The starting design is a nanobody of 119 residues, set against a calcineurin-like phosphoesterase domain-containing protein. None of the binders here has been made or tested, so every structure and every effect on binding is a prediction.

Target sequence: MNAPSHYIFTHKGVDKVVCAHAGIRDDFIGKENKRIKDFCRYGDVAGMDEKGKPIRKDWFLQHQGNLCIVWGHDPKPEPLIVNNTINIDQGLVFGGKLTAYRYPENTFEFVHAIKNYSGKVEDNPLNKKD

Starting nanobody: QVQLVESGGGLVQPGGSLRLSCAASGSVADFEKMGWYRQAPGEQRESVASMDKDGTTDYADSVKGRFTISRDNAKNTVALQMNSLKPEDTAVYYCHALLRRGIILDPYWGQGTQVTVSS

Structure prediction before any mutation:
């Protein structure tokens, strides 16, 4: 499996949007190695908690500059915009919605889930606080 | 424009105590989350302590039992009581706040206050 860890999209010849499955650090953008691939796949994880869930760090608070980073993997009940990063994972599998982001219009479109496809009720990630 | 101003930093001996304070230009009760980050030279900022709108606190493992975050709505401040200080706590400490506006979560940072733990 050799898909790129992230994609850089241009608009009118200028880089504008970066898509990375679970986010990306500024110093990783435009580069490719195993560390970068693991970060973009799994996110900024500092180990596991007592329940075996990842302890996620807030990489997006340190993002600087004009590139918009679009990411997911860590479901949120609504899109979350922080520091020109946009989480568009609204947990379709968990009964939430499929989110699309439109650039340059900066608008969202949604398709709502019919049901909770995961089977998880008690540990549904859409019920957690950010 | 939200502004955050830290005070209370300084030089202290190992085992000592300091109390940091953060004054906000807006009401501290209105922020989704407030807290403290720190940054040692050559390292990324790390979360130290936070308090959400409901008063729920979270602490880094390295400071649990030694540091206490508190909010004083009358003084419009958030404070960090730091006890049993160690040289490893030496860093610039930043007040941090998150203001939620719908799906936008706006971060604000203070300019930082130096804490140095040294004999």
């Amino acid at each position: 499996m050799n898909a790129p860890s992230h994609y850089i999209f241009t608009h009118k010849g200028v880089d504008k949007v970066v898509c990375a499955h679970a986010g990306i650090r500024d110093d990783f953008i435009g580069k490719e190695n195993k560390r970068i691939k693991d970060f973009c796949r799994y996110g900024d994880v500092a180990g596991m908690d007592e329940k075996g869930k990842p302890i996620r760090k807030d990489w997006f608070l340190q993002h600087q500059g004009n590139l918009c980073i679009v990411w997911g993997h860590d479901p949120k009940p609504e899109p979350l915009i922080v520091n020109n990063t946009i989480n568009i994972d609204q947990g379709l599998v968990f009964g939430g919605k499929l989110t699309a982001y439109r650039y340059p219009e900066n608008t969202f479109e949604f398709v709502h889930a019919i049901k909770n496809y995961s089977g998880k009720v008690e540990d549904n990630p859409l019920n957690k606080k950010d | 424009q939200v502004q955050l101003v830290e005070s209370g930093g300084g030089l202290v001996q190992p085992g000592g105590s300091l109390r940091l304070s953060c004054a906000a230009s807006g009401s501290v009760a209105d922020f989704e989350k407030m807290g403290w980050y720190r940054q040692a030279p050559g390292e990324q900022r790390e979360s130290v302590a936070s308090m959400d709108k409901d008063g729920t606190t979270d602490y880094a493992d390295s400071v649990k039992g030694r540091f206490t975050i508190s909010r004083d709505n009358a003084k419009n401040t958030v404070a960090l009581q730091m006890n049993s200080l160690k040289p490893e706590d030496t860093a610039v400490y930043y007040c941090h706040a998150l203001l939620r506006r719908g799906i936008i979560l706006d971060p604000y940072w203070g300019q930082g206050t130096q804490v140095t733990v040294s004999s």

Residues are numbered sequentially along each chain, without an antibody numbering scheme. The nanobody leans mostly on its CDR3 loop, which lies along a target strand. Binder Ile103 and Leu105 form backbone hydrogen bonds with target Ile81, while their side chains and that of Ile104 pack on and around the strand. Binder His96 and Pro107 reach Leu61 on a target helix, and framework Gln44 meets target Gln62. In CDR2, Asp52 and Asp54 form salt bridges with Lys129 in the target's tail.

Each candidate makes one or more swaps in the working design, the best one so far.

## Candidate 1: Ile103 to Trp

Relative to the starting design, the candidate with Ile103 to Trp in CDR3 is predicted to bind better. Isoleucine packs on target Pro79, Ile81 and Phe108. Tryptophan keeps Pro79, Phe108 and the backbone bond to Ile81, trading the packing on Ile81 for Glu78 and Phe110. Its broad double ring seems to cover this proline and phenylalanine patch more fully. Trp103 joins the working design.

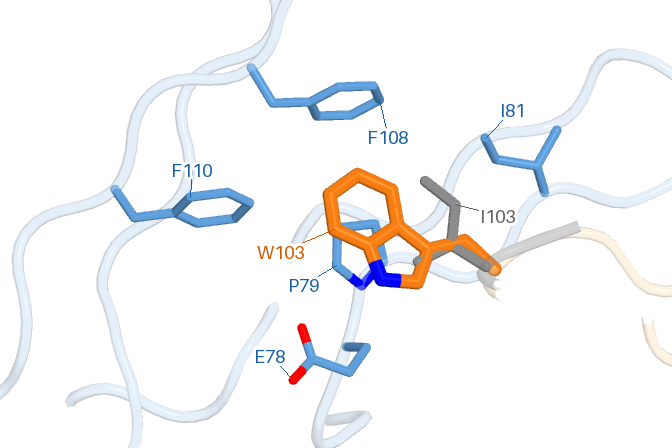
Ile103 to Trp, with the old side chain in gray, the new one in orange, and target Glu78, Pro79, Ile81, Phe108 and Phe110 in blue. The close-ups each come from a single predicted structure, whose polar contacts are dashed; the text goes by what most predictions agree on, which may be fewer bonds.

## Candidate 2: Pro107 to Arg

If Pro107 to Arg goes ahead, the working design is predicted to remain much the better binder. This CDR3 proline rests on target Val82 and Asn83, whereas the arginine variant has no reliable placement on the target. A long, charged side chain may fit poorly here, and the loop also loses proline's stiffness. Pro107 stays.

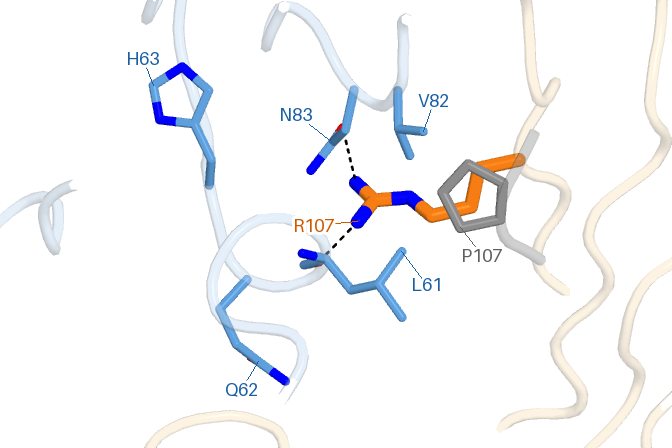
Pro107 to Arg beside target Leu61, Gln62, Val82 and Asn83.

## Candidate 3: His96 to Glu

Swapping His96 to Glu seems to hurt predicted binding badly. At the base of CDR3, histidine packs against target Leu61, and with glutamate no convincing complex emerges. A likely reason is that a negative charge, which prefers water, replaces a ring that can lie against a greasy side chain. His96 is kept.

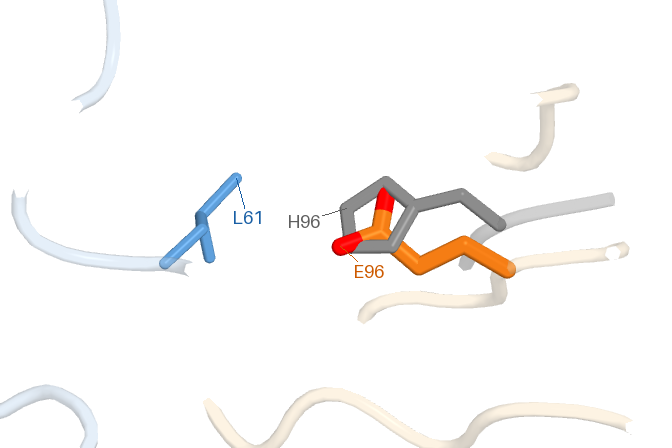
His96 to Glu next to target Leu61.

## Candidate 4: CDR3 positions 100, 103, 105 and 107

With Arg100 to Asn, Trp103 to Asn, Leu105 to Trp and Pro107 to Ile, the binder's hold is expected to loosen sharply. In the working design, Arg100 forms a salt bridge with target Asp130, Trp103 covers the aromatic patch, Leu105 packs on target Leu80 and Val82, and Pro107 lies alongside. The variant cannot be placed with confidence. No single swap can be blamed, and all are dropped.

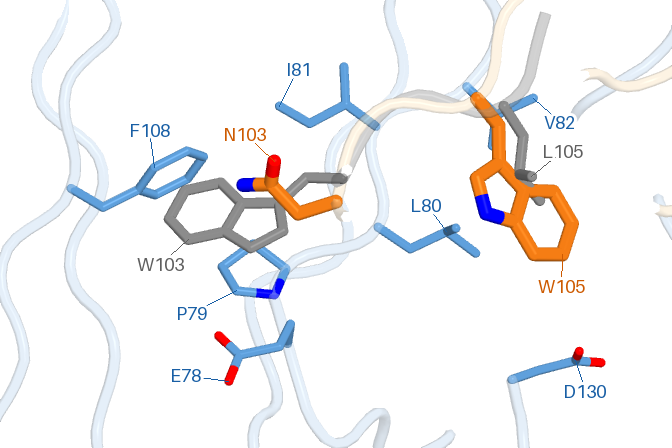
Trp103 to Asn and Leu105 to Trp, with target Pro79, Leu80, Ile81, Val82 and Phe108.

## Candidate 5: Asp30 to Asn

Compared with the working design, Asp30 to Asn is predicted to bind about the same. Neither residue makes lasting contact with the target from this CDR1 position, so removing the charge appears to matter little. The working design keeps Asp30.

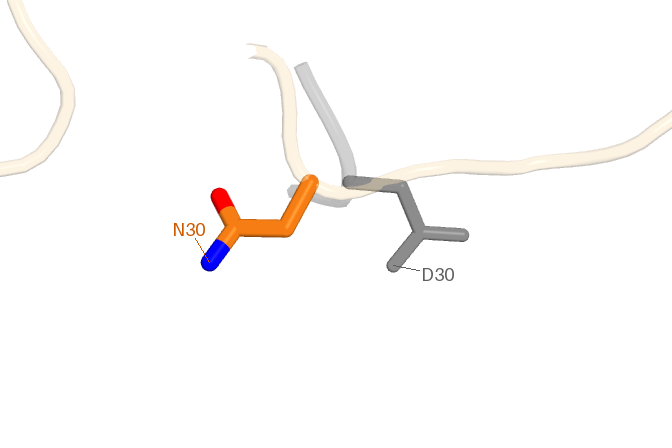
Asp30 to Asn, with no target residue close enough to draw.

## Candidate 6: Pro107 to Ala

Swap Pro107 to Ala, and the working design is expected to remain the better binder. Proline's packing on target Val82 and Asn83 gives way to glancing contact with Leu61 and Asn83. Alanine costs less than arginine did, but since both a small and a large replacement fall short, proline's particular shape or rigidity probably matters. It stays.

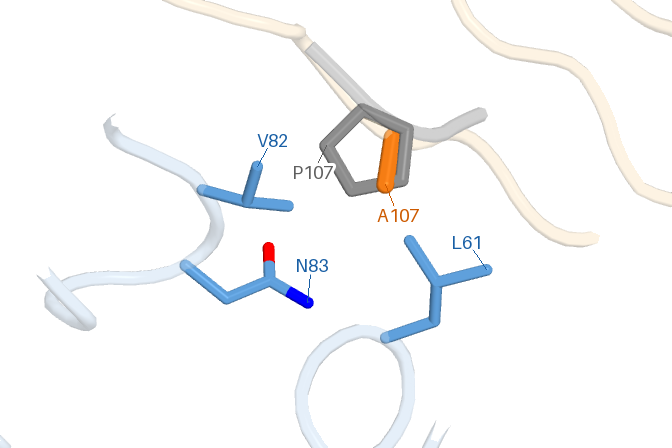
Pro107 to Ala among target Leu61, Val82 and Asn83.

## Candidate 7: positions 54, 56, 58 and 104

Together, Asp54 to Tyr, Thr56 to Arg and Asp58 to Leu in CDR2, plus Ile104 to Phe in CDR3, seem to help predicted binding. Tyr54 packs on target Lys129 where aspartate made a salt bridge. Binder positions 56 and 58 had no steady partners before. Now Arg56 packs on Lys129, hydrogen bonds to its backbone and pairs with target Asp130, while Leu58 settles on target Ile55.

Phe104 packs on target Ile81, as isoleucine did. Elsewhere, binder Tyr37 and Leu98 gain contact with target Leu61, and Trp103 with Ile81. The broader interface plausibly explains the gain, though the credit belongs to the set. All four swaps carry forward.

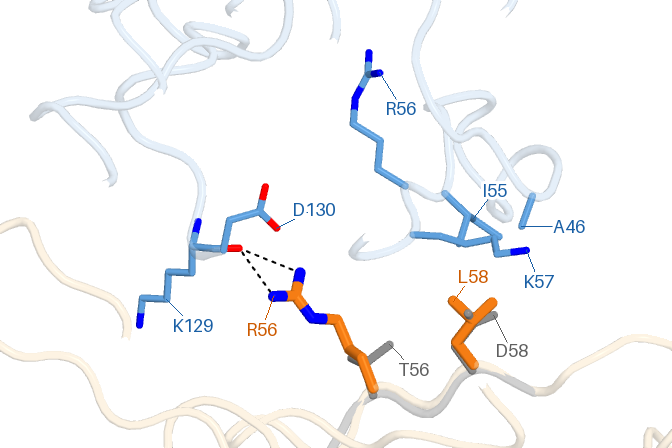
Asp58 to Leu and Thr56 to Arg, with the old binder laid onto the new pose near target Ile55, Lys129 and Asp130.

## Candidate 8: Thr57 to Ala

With Thr57 to Ala in place, the modelled grip stays about level. Although both its CDR2 neighbors touch the target, position 57 makes no steady contact as either threonine or alanine. Thr57 remains.

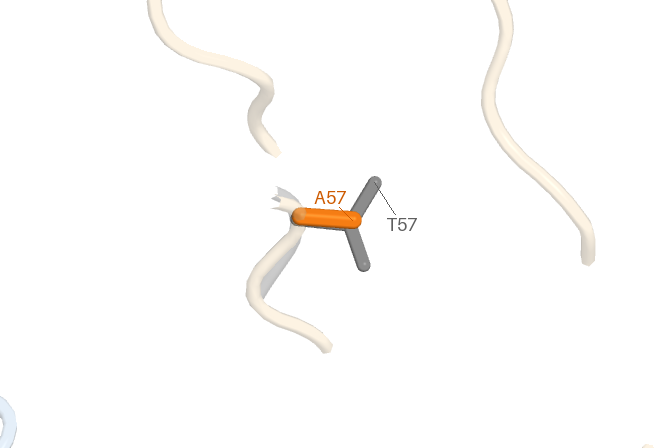
Thr57 to Ala, with no target residue within drawing range.

## Candidate 9: Leu105 to Glu

Against the working design, Leu105 to Glu is expected to bind far worse. Leucine packs on target Leu80 and Val82 while its backbone bonds to Ile81. The glutamate variant finds no dependable pose. Glutamate could in principle make the same backbone bond, so the likelier trouble is a charge pressed against hydrophobic side chains. Leu105 stays.

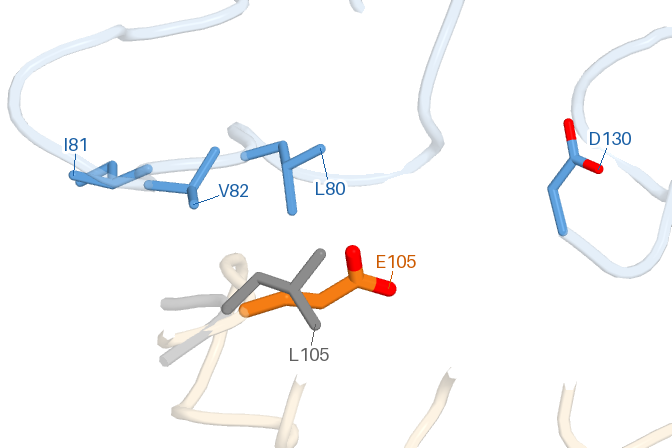
Leu105 to Glu, laid onto the earlier design's pose beside target Leu80, Ile81 and Val82.

## Candidate 10: positions 32, 56, 103 and 104

If Glu32 to Asp, Arg56 to Thr, Trp103 to Ile and Phe104 to Ile go ahead, the working design is predicted to stay far in front. Position 32 loses its faint touch on target Asp130, and Thr56 gives up arginine's hold on the tail. Ile103 keeps the backbone bond but misses target Glu78 and Phe110, while Ile104 still packs on Ile81. The loss fits the earlier preference for Trp103, but the other swaps may share in it. None is kept.

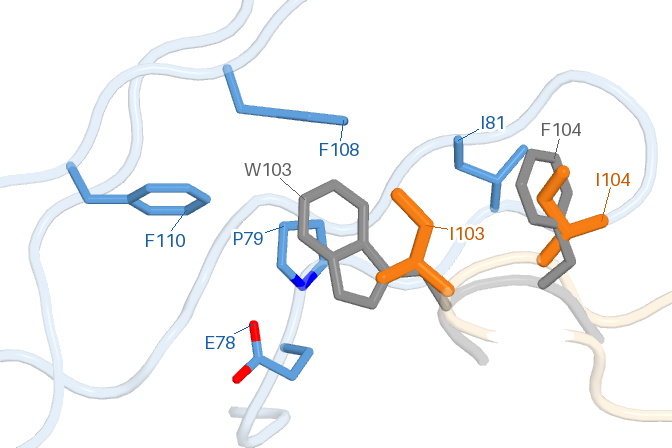
Trp103 to Ile and Phe104 to Ile, with target Glu78, Pro79, Ile81, Phe108 and Phe110.

## Candidate 11: Glu32 to Leu

Swapping Glu32 to Leu in CDR1 appears to help binding in the prediction. Glutamate only brushes target Asp130, whereas leucine packs against it. Aspartate is no natural partner for leucine, so the benefit may come partly from removing a negative charge beside another. Binder Leu105 also picks up target Phe60. Leu32 enters the working design.

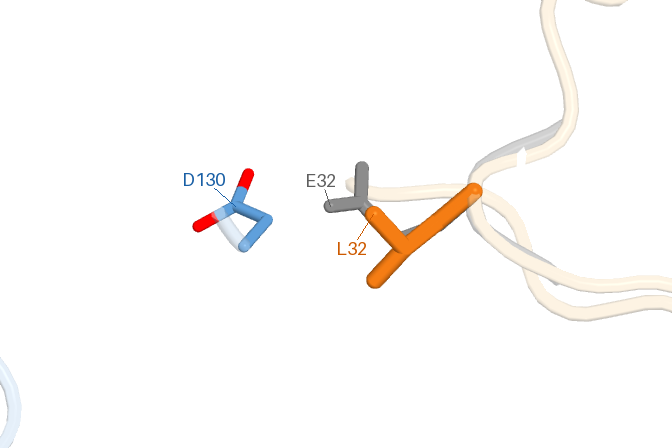
Glu32 to Leu beside target Asp130.

## Candidate 12: Trp103 to Phe

Once Trp103 to Phe is made, the hold on the target is expected to weaken greatly. Phenylalanine keeps the backbone bond and still packs on target Glu78, Pro79, Ile81 and Phe108, but no longer reaches Phe110. Isoleucine misses that residue too, which suggests that tryptophan's reach matters more than simply being aromatic. The contacts alone hardly explain so large a drop. Trp103 stays.

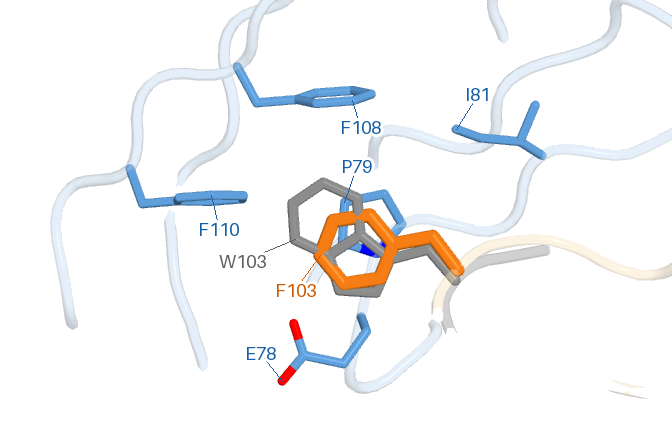
Trp103 to Phe against target Glu78, Pro79, Ile81, Phe108 and Phe110.

## Candidate 13: positions 32, 54, 98 and 100

Relative to the working design, a candidate with Leu32 to Tyr, Tyr54 to Lys, Leu98 to Gly and Arg100 to Ser is predicted to bind much worse. Tyr32 leaves target Asp130 and only grazes target Asp58. Lys54 loses target Lys129, perhaps through charge repulsion, while Gly98 loses Leu61 and Ser100 loses the salt bridge to Asp130.

The pose also shifts, taking binder Leu105 off target Phe60 and Leu80, and Pro107 off Leu61. Even unchanged residues can lose their partners when the binder moves. The whole set is discarded.

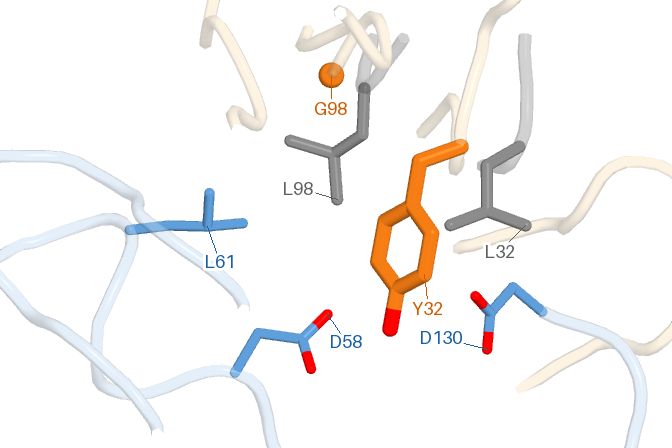
Leu32 to Tyr and Leu98 to Gly, with target Asp58, Leu61 and Asp130.

## Candidate 14: Leu58 to Arg

Should Leu58 to Arg go ahead, the working design is expected to outperform it by a wide margin. The binder's leucine packs on target Ile55, and with arginine there is no trustworthy pose. Arginine's length and positive charge may suit this spot poorly, particularly with the target's own Arg56 and Lys57 nearby. Leu58 is retained.

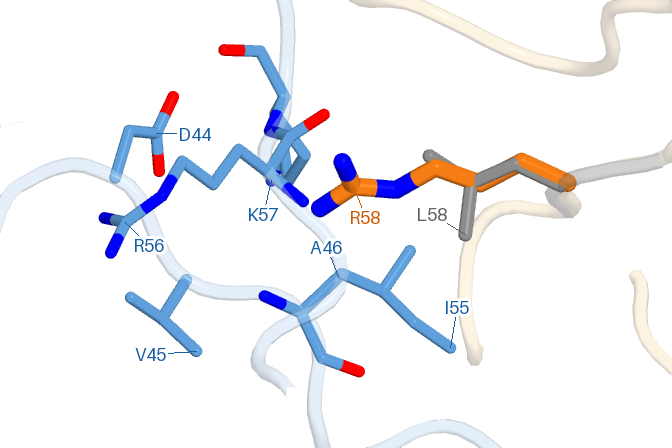
Leu58 to Arg, laid onto the earlier design's pose near target Ala46, Ile55, Arg56 and Lys57.

## Candidate 15: positions 34, 54, 103 and 106

The combination of Met34 to Phe, Tyr54 to Asp, Trp103 to Ile and Asp106 to Asn seems to hurt predicted binding severely. It removes the tyrosine on target Lys129 and the tryptophan on the aromatic patch, and no reliable complex results. Losing Trp103 is a reasonable suspect. Binder Met34 and Asp106 have no steady target contact, but changing them could still disturb the nanobody's own shape. The working design is unchanged.

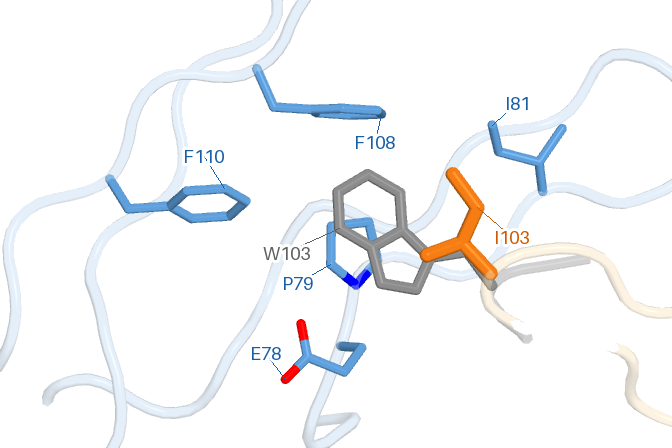
Trp103 to Ile beside target Glu78, Pro79, Ile81, Phe108 and Phe110.

## Candidate 16: positions 32, 56, 104 and 105

Given Leu32 to Ile, Arg56 to His, Phe104 to Leu and Leu105 to Ile, the computed hold loosens drastically. In the working design, Leu32 packs on target Asp130, Phe104 on Ile81, and Leu105 on Phe60, Leu80 and Val82, while Arg56 now only skims the tail. The variant has no credible placement. The hydrophobic positions all stay hydrophobic, so shape may matter, although the histidine's effect cannot be separated out. These swaps are left behind.

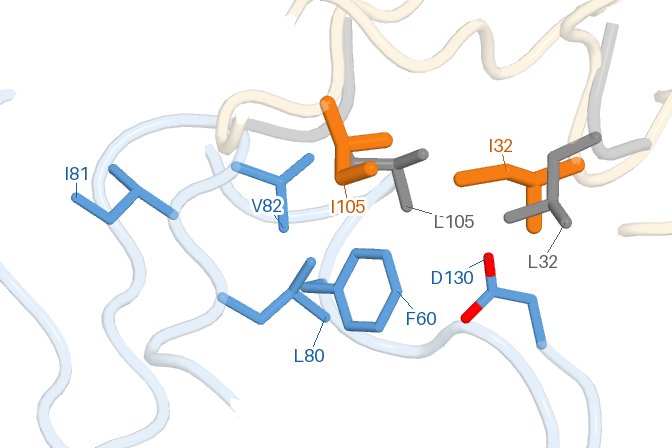
Leu105 to Ile and Leu32 to Ile, laid onto the earlier design's pose with target Phe60, Leu80, Val82 and Asp130.

## Candidate 17: Arg100 to His

Next to the working design, Arg100 to His is expected to bind far worse. This CDR3 arginine forms a salt bridge with target Asp130, and the histidine variant cannot be confidently positioned. Histidine is shorter and mostly uncharged at neutral pH, so it is unlikely to maintain that pairing. Arg100 stays.

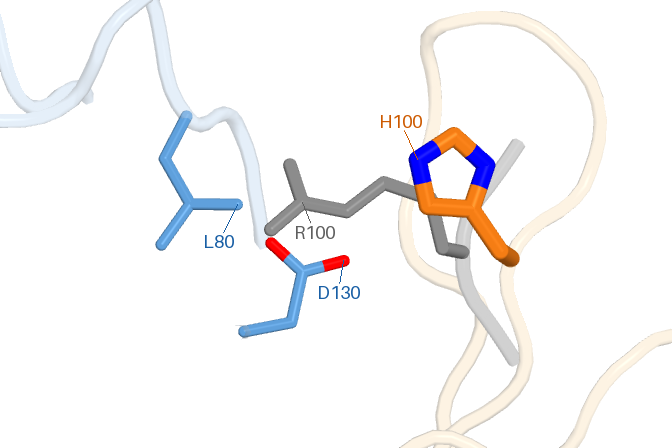
Arg100 to His, laid onto the earlier design's pose near target Leu80 and Asp130.

## The final design

The best design overall is candidate 11, which carries Glu32 to Leu, Asp54 to Tyr, Thr56 to Arg, Asp58 to Leu, Ile103 to Trp and Ile104 to Phe. It is predicted to bind far better than the start, with moderate confidence in the modelled interface.

Final nanobody: QVQLVESGGGLVQPGGSLRLSCAASGSVADFLKMGWYRQAPGEQRESVASMDKYGRTLYADSVKGRFTISRDNAKNTVALQMNSLKPEDTAVYYCHALLRRGWFLDPYWGQGTQVTVSS

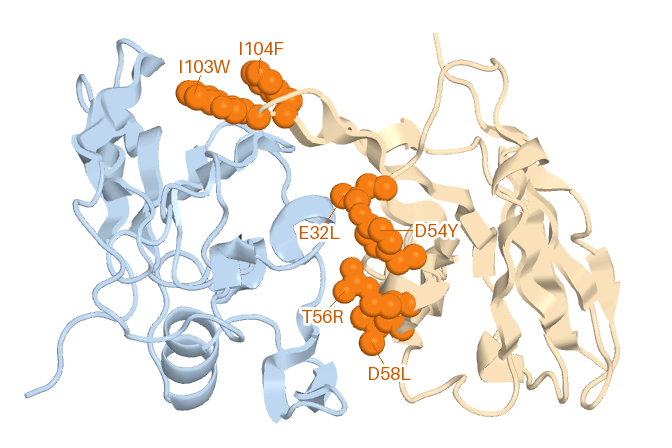
The whole final complex, with the target in pale blue, the binder in pale orange and the side chains that differ from the start as orange spheres.

## What this target wants

The predictions favor a CDR3 that makes backbone hydrogen bonds to target Ile81 and surrounds it with well-fitted hydrophobic side chains. That means tryptophan at binder position 103 to reach Phe110, leucine at 105 against Phe60, Leu80 and Val82, and proline at 107 against Leu61 and Val82. Binder Tyr37, His96 and Leu98 also cover target Leu61, and Leu58 meets target Ile55.

At the target's tail, they favor a long, positive side chain at binder position 100 and leucine over glutamate at 32, both facing Asp130. Binder Tyr54, Arg56 and Phe104 are supported only as part of a group, and Arg56's contacts fade in the final design. Binder Lys33 adds a salt bridge to target Asp58 and Arg45 a backbone hydrogen bond to Gln62, though neither is varied.

The predictions argue against glutamate at binder positions 96 and 105, arginine at 58, a smaller residue at 103, and replacing Pro107 or Arg100. The mild swaps at 30 and 57, which make no steady contact with the target, appear to make little difference.